# Substitutions in a minibinder against a Bacillales response regulator

The target was a response regulator transcription factor from Bacillales.

Target sequence: MNILIIEKDVLSRDLLKNSFLSEGWRVLTSSDGLEALQKIQKIKVDLVLLDPMISKLPSDTVCKEIRKITNVPLLIMSSRSREEDIIHALNIGADDYLIKPIRINEVLARIKALIRRIERFTKKSQKVICFNQKSLVINFETQEVQVEGKSVQLTSTEFKILHAFAQKPGKVFSRQDLSYIVQGYRFIGDGRTMDAHIKNLRKKLEKNPRTPKYIVTKTGAGYKFNCLVDQAPIIESSGLLAESS

Starting binder sequence: SNDSDELERIRNGGGDYSDWTPEEKARFAATLKRFIPFFTKRLAKGESKDPKEPRETLAETKWLYPKVRQ

Folding the sequences together gives this model.
Amino acid sequence: MNILIIEKDVLSRDLLKNSFLSEGWRVLTSSDGLEALQKIQKIKVDLVLLDPMISKLPSDTVCKEIRKITNVPLLIMSSRSREEDIIHALNIGADDYLIKPIRINEVLARIKALIRRIERFTKKSQKVICFNQKSLVINFETQEVQVEGKSVQLTSTEFKILHAFAQKPGKVFSRQDLSYIVQGYRFIGDGRTMDAHIKNLRKKLEKNPRTPKYIVTKTGAGYKFNCLVDQAPIIESSGLLAESS
Amino acid sequence: SNDSDELERIRNGGGDYSDWTPEEKARFAATLKRFIPFFTKRLAKGESKDPKEPRETLAETKWLYPKVRQ
Repeated sequence: MNILIIEKDVLSRDLLKNSFLSEGWRVLTSSDGLEALQKIQKIKVDLVLLDPMISKLPSDTVCKEIRKITNVPLLIMSSRSREEDIIHALNIGADDYLIKPIRINEVLARIKALIRRIERFTKKSQKVICFNQKSLVINFETQEVQVEGKSVQLTSTEFKILHAFAQKPGKVFSRQDLSYIVQGYRFIGDGRTMDAHIKNLRKKLEKNPRTPKYIVTKTGAGYKFNCLVDQAPIIESSGLLAESS
Repeated sequence: SNDSDELERIRNGGGDYSDWTPEEKARFAATLKRFIPFFTKRLAKGESKDPKEPRETLAETKWLYPKVRQ
């Protein structure tokens, strides 16, 4: 596993690097935004750890450009603790947000939660599930999603949320339920960070996010997936995807 | 330290992208090409308290772009 650390401060960068090496991970480092984007073009990166106090490029620009390239877990580390700063980071594509000063064991736990795959559908079941007459197609093995026949790139967190919903269509998940399923721990901005992830997911899945078809709000209770799995055709032997009529 | 990471840093710092595939170069060149109008617009607005870093980054971007694109 390759982790990119984008951190200007040498001591913090080296501490993080050494801790991650001890976990058996490979580590790439960058001290500025331009170098970071260069590395992510050349080398497959499995997770990005970004301190927004970087040089050459604004951190918002770096985050948005990373999301044009990849949807791997993106963890922000910042001294800014205002809810609006946290929500803004999540809205532009971050999966999680840590407030400095950072405890190494907390960073490790959050990274492990972010890279953990949800594998409920791996046990001899369908690897591809369709909804709304194939308007939404989810491949759980490859983590690929299609909406209206077009490929859609989800962040790691967005895919985990969709996976949780697809497992139990119609179940109402509280914001706390979703946060625990996806991240394993409570974070600053409890429930509100989940609302940001739902908003971003709706933007990618829904024809009109203001009148959502798939992910609906149950006021005071949470969110649910408001669509049933498409019926599979009776014929099939070795295909990855079955037709329904 | 990571020897592969340091070697890549040295090569790219000198504008050497000879070990990159055409596809890798094309993707990074496209990214750099977007930054030129981005920084030009920000500098033209004059809203930066310290325009030195954006000006230097724009210059670096313009220097890199032809080297990555070749």

All structures and binding outcomes described here came from computation rather than experiment.

## Helix 2 and the preceding loop

The D19N mutant was expected to be a weaker binder than the starting design. Both Asp19 and Asn19, in the binder's loop, hydrogen-bonded to target Lys42 through the backbone, and binder Arg34 newly rested against target Lys68. The substitution removed a negative charge, but the contacts did not clearly explain the decline.

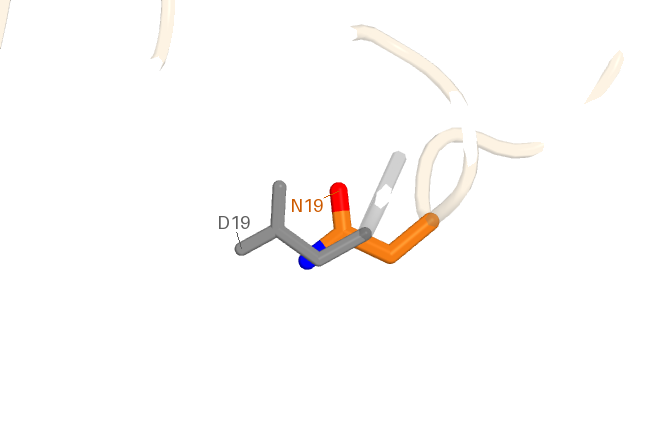
D19N, with the old side chain gray and the new one orange; target residues, blue in close-ups, are too distant to appear here. The close-ups each come from a single predicted structure, whose polar contacts are dashed; the text counts only contacts that most of the models share.

F35K, in helix 2, made the design far less likely to bind, by the model. Phe35 had lain against target Leu34, Leu37, Leu57, Thr61 and Glu65, whereas the mutant could not be placed reliably on the target. Burying a charged lysine in this leucine-rich patch was probably too costly.

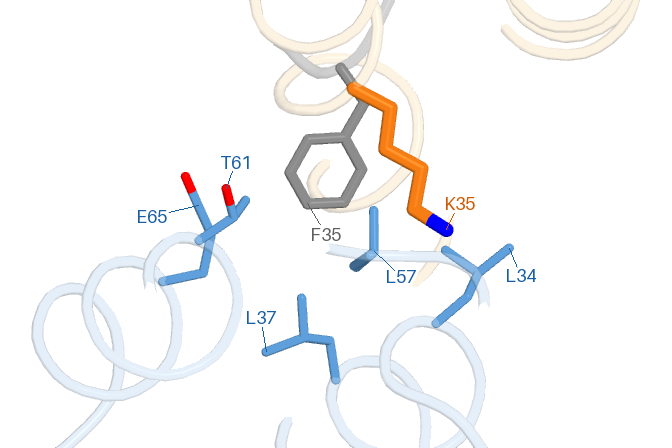
F35K overlaid on the earlier design's pose, with target Leu34, Leu37, Leu57, Thr61 and Glu65.

With E24K, in the same helix, a much weaker binder was expected. Glu24 had formed a salt bridge with target Lys42, and the mutant yielded no dependable complex. Reversing the charge presumably turned that attraction into repulsion.

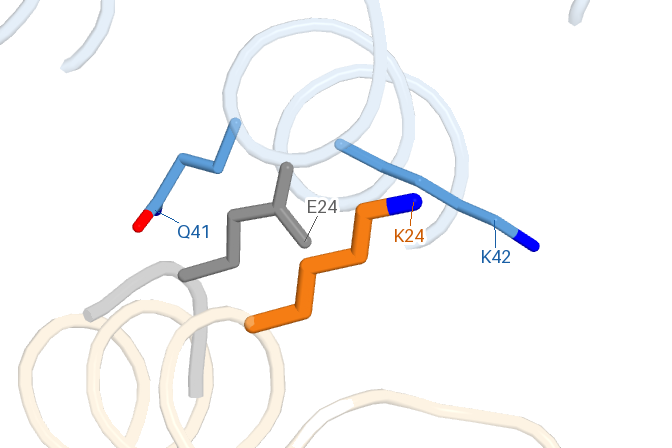
E24K beside target Gln41 and Lys42.

## Helix 1 and the adjoining loop

The helix 1 substitution D5E lowered the modelled likelihood of binding. Asp5 had touched target Leu28, hydrogen-bonded to the Thr29 backbone and formed a salt bridge with Lys39, but Glu5 held no stable contact. Elsewhere, binder Arg11 gained a salt bridge to target Glu35, while binder Glu24 lost its packing against target Lys42. Since the charge was conserved, the longer side chain probably fitted the site less well.

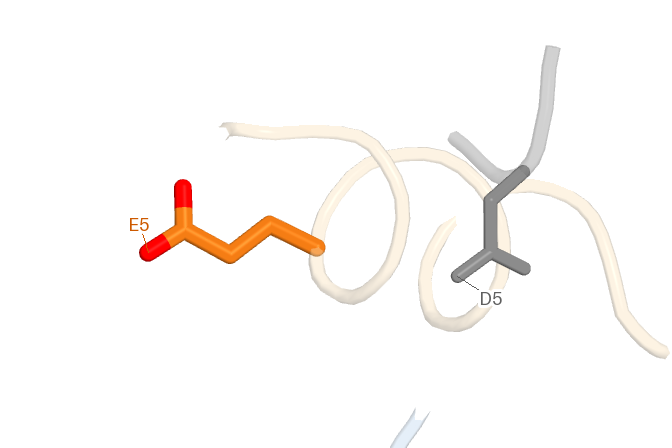
D5E, with the old binder overlaid on the new pose and no target residue near enough to show.

Y17F, in the loop, was expected to weaken binding relative to the starting design, which remained the current lead. Phe17 still lay against target Gln38 but lacked the hydrogen bond that Tyr17 had made to it. The two residues differ only by a hydroxyl, suggesting that this bond was useful.

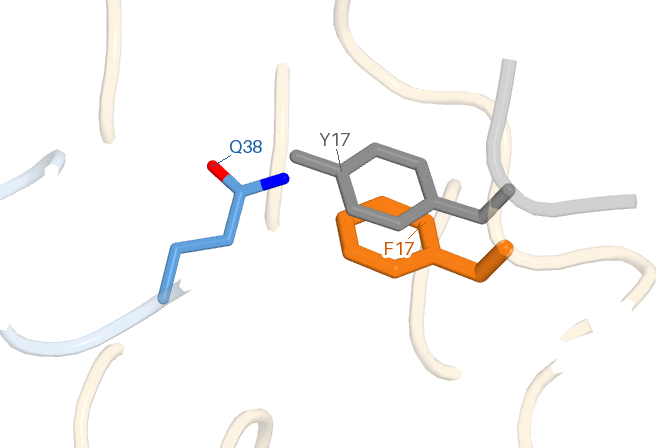
Y17F next to target Gln38.

## Helices 2 and 3

The helix 2 mutant F28W was expected to be a stronger binder and became the current lead. Phe28 had contacted target Gln38 and Gln41. Trp28 kept both, reached target Leu34 and Leu37, and added a hydrogen bond to Gln38. The larger indole ring probably helped by covering more hydrophobic surface, and it also offered an NH donor that phenylalanine lacks.

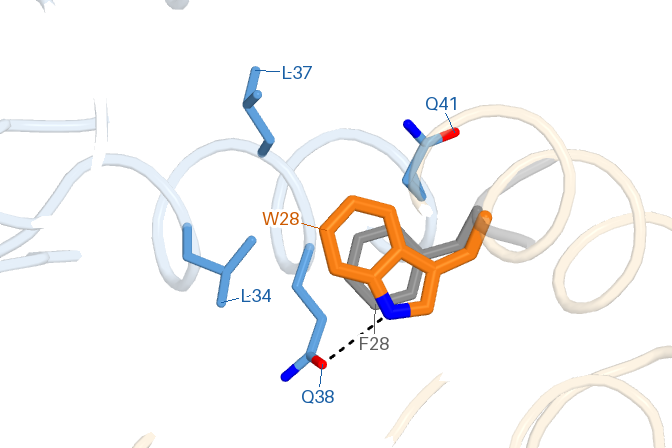
F28W among target Leu34, Leu37, Gln38 and Gln41.

Adding T57Y in helix 3 left the design much less likely to bind, by the model. Thr57 had sat against target Lys56 and hydrogen-bonded to its backbone. No trustworthy binding mode emerged with tyrosine, whose ring was probably too bulky for such a close approach.

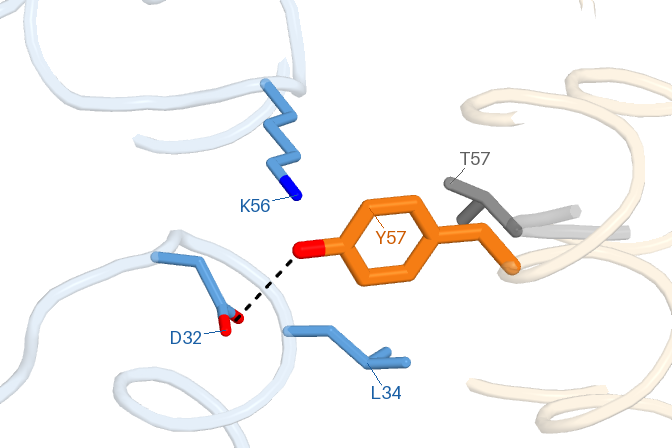
T57Y with target Asp32, Leu34 and Lys56.

## The loop and the start of helix 2

A weaker binder than the current lead was predicted for G13P. Gly13 had made no lasting target contact, whereas Pro13 touched target Gln38. Binder Ser4, Leu7 and Glu8 gained contacts with target Val27, Arg26 and Thr29, respectively, but binder Asn2, Asp5 and Asn12 lost interactions with target Lys17, Lys39 and Gln38. Replacing flexible glycine with rigid proline may have strained the loop and shifted helix 1.

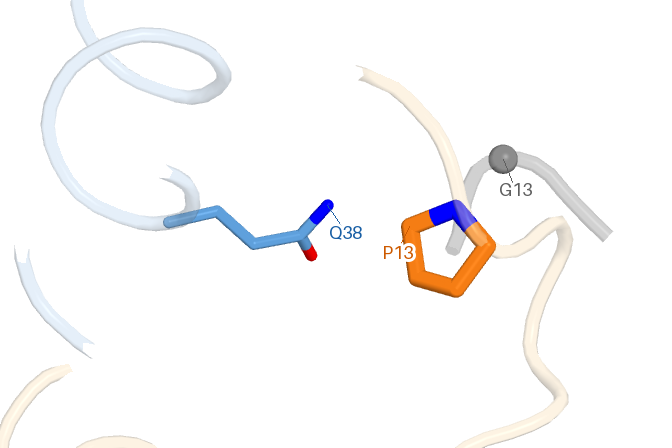
G13P near target Gln38, with the old binder overlaid on the new pose.

By the model, the D19S mutant was less likely to bind. Ser19 preserved the backbone hydrogen bond to target Lys42. However, binder Asn2 and Asn12 lost hydrogen bonds to target Lys17 and Gln38, and binder Asp5 lost its salt bridge to target Lys39. The cost therefore appeared to be indirect.

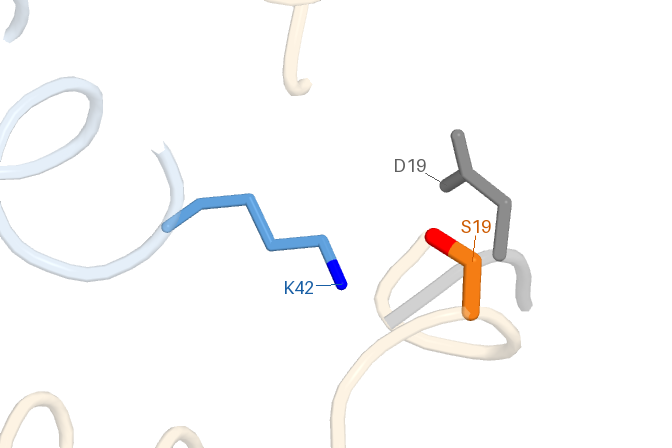
D19S beside target Lys42.

E24V was expected to give a far weaker binder. Val24 leaned on target Gln41, giving up the packing and salt bridge that Glu24 had made with target Lys42. Binder Asp19 now formed a salt bridge with Lys42 and binder Arg27 gained a hydrogen bond to Gln41, but the polar contacts lost with D19S disappeared here too. Together with E24K, this suggested that position 24 needed its negative charge, and that merely avoiding a positive one was not enough.

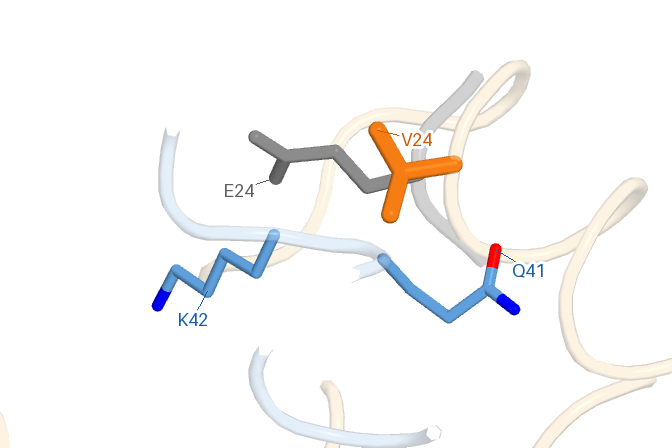
E24V with target Gln41 and Lys42.

## Helices 3 and 1

P54D, in helix 3, raised the modelled likelihood of binding and joined F28W in the current lead. Pro54 had no persistent target contact, and Asp54 only grazed target Lys56, so direct contacts explained little. A negative charge near that lysine, or a less constrained backbone, may have contributed.

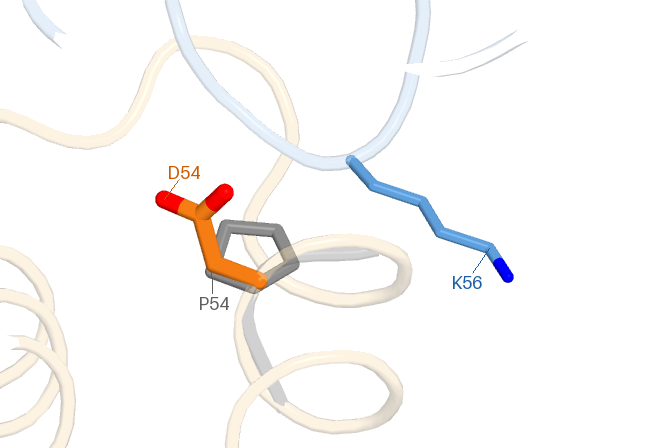
P54D near target Lys56.

With R11A in helix 1, the design was expected to be a stronger binder, and the substitution was carried forward. Arg11 had not engaged the target consistently. Ala11 nestled against target Lys39 and Ile43 and hydrogen-bonded through its backbone to target Gln38. Binder Leu7 also gained contacts with target Arg26 and Tyr185, as did binder Glu8 with target Leu28. Removing a long, positive side chain near the target's lysines probably let the helix settle closer.

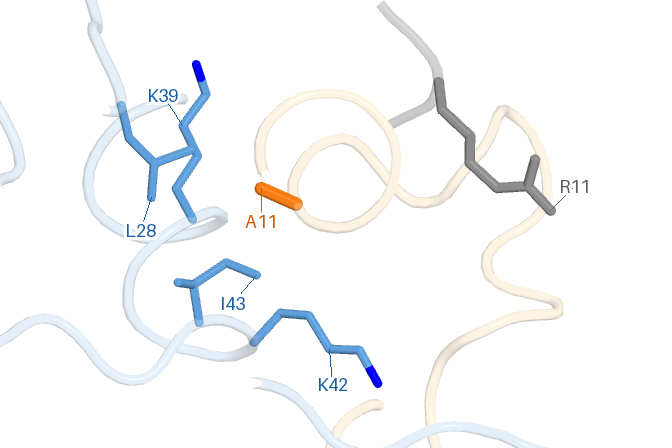
R11A with target Leu28, Lys39, Lys42 and Ile43, the old binder overlaid on the new pose.

At the same position, A11Y made binding less likely, by the model, and alanine was retained. Tyr11 contacted target Glu35, Gln38 and Lys39, but lacked alanine's contact with Ile43 and its backbone hydrogen bond to Gln38. Binder Leu7 and Ile10 also lost contact with target Tyr185, and binder Thr21 with target Arg186. Alanine thus outranked both arginine and tyrosine, consistent with a preference for a small residue.

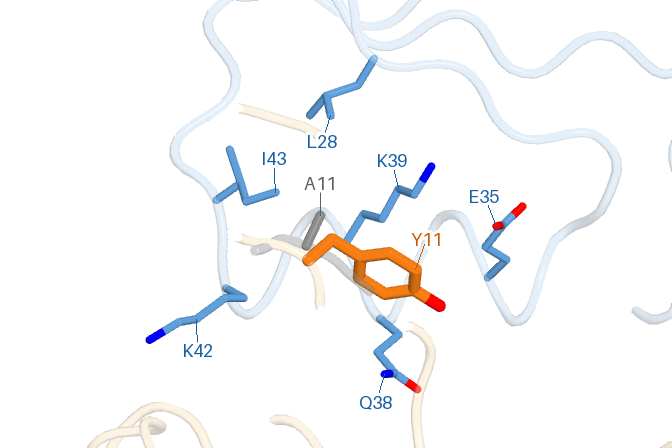
A11Y among target Leu28, Glu35, Gln38, Lys39, Lys42 and Ile43.

## Loop position 19 and helix 2 position 35

Introduced into the current lead, R11A/F28W/P54D, the D19N substitution left the design about as likely to bind, by the model, and was not kept. The backbone hydrogen bond to target Lys42 persisted. Binder Glu24 gained a contact with target Arg186, while binder Trp28 lost its hydrogen bond to target Gln38. The same substitution had been unfavorable in the starting design, so its effect apparently depended on the surrounding sequence.

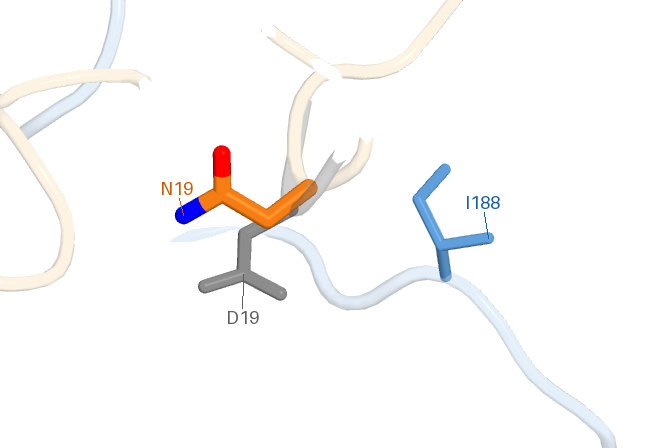
D19N with target Ile188.

The F35L mutant was expected to be a stronger binder and became the current lead. Phe35 had contacted target Leu34, Leu37, Leu57, Thr61 and Glu65, of which Leu35 kept only Leu57. Binder Thr31 gained a hydrogen bond to target Gln41, and binder Trp28 lost its bond to target Gln38. These contacts did not readily explain the improvement. Leucine, smaller than phenylalanine but still nonpolar, may have let helix 2 sit more comfortably without the cost of burying a charge.

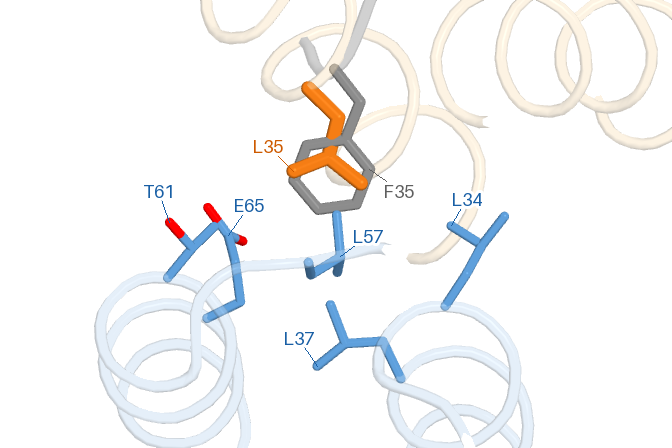
F35L with target Leu34, Leu37, Leu57, Thr61 and Glu65.

## The whole interface

The best design overall carried R11A/F28W/F35L/P54D. It was expected to be a far stronger binder than the starting design, and its interface was predicted with confidence.

Final binder sequence: SNDSDELERIANGGGDYSDWTPEEKARWAATLKRLIPFFTKRLAKGESKDPKEDRETLAETKWLYPKVRQ

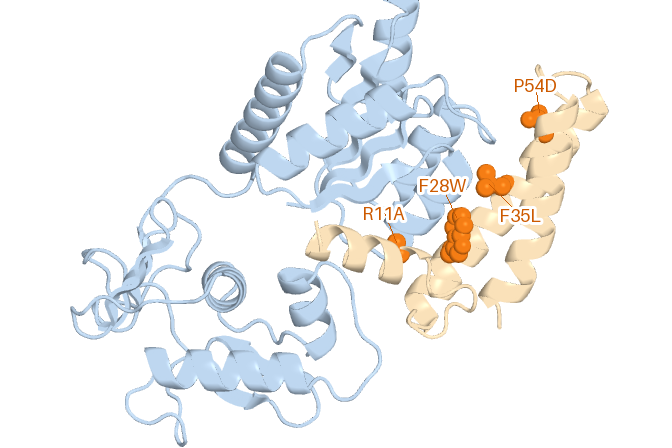
The final complex, with the target pale blue, the binder pale orange and side chains that differ from the start as orange spheres.

The predictions favored nonpolar side chains over the target's leucine-rich patch. A large aromatic at binder position 28 reached target Leu34 and Leu37, while leucine at position 35 met target Leu57. Around these, they favored glutamate at position 24 to pair with target Lys42 and tyrosine at position 17 to hydrogen-bond with target Gln38. Compact residues were preferred at two sites: alanine at position 11, against target Lys39 and Ile43, and threonine at position 57, against target Lys56. Near that lysine, aspartate was preferred to proline at position 54. Binder Glu8, Arg34 and Glu60 formed further salt bridges with target Lys39, Glu65 and Lys56, although those positions were not varied.

The predictions most strongly disfavored lysine at position 35, loss of the acid at position 24 and a bulky ring at position 57. Tyrosine at position 11, proline at 13, phenylalanine at 17 and glutamate at 5 carried smaller penalties, and neither replacement for binder Asp19 offered a predicted advantage.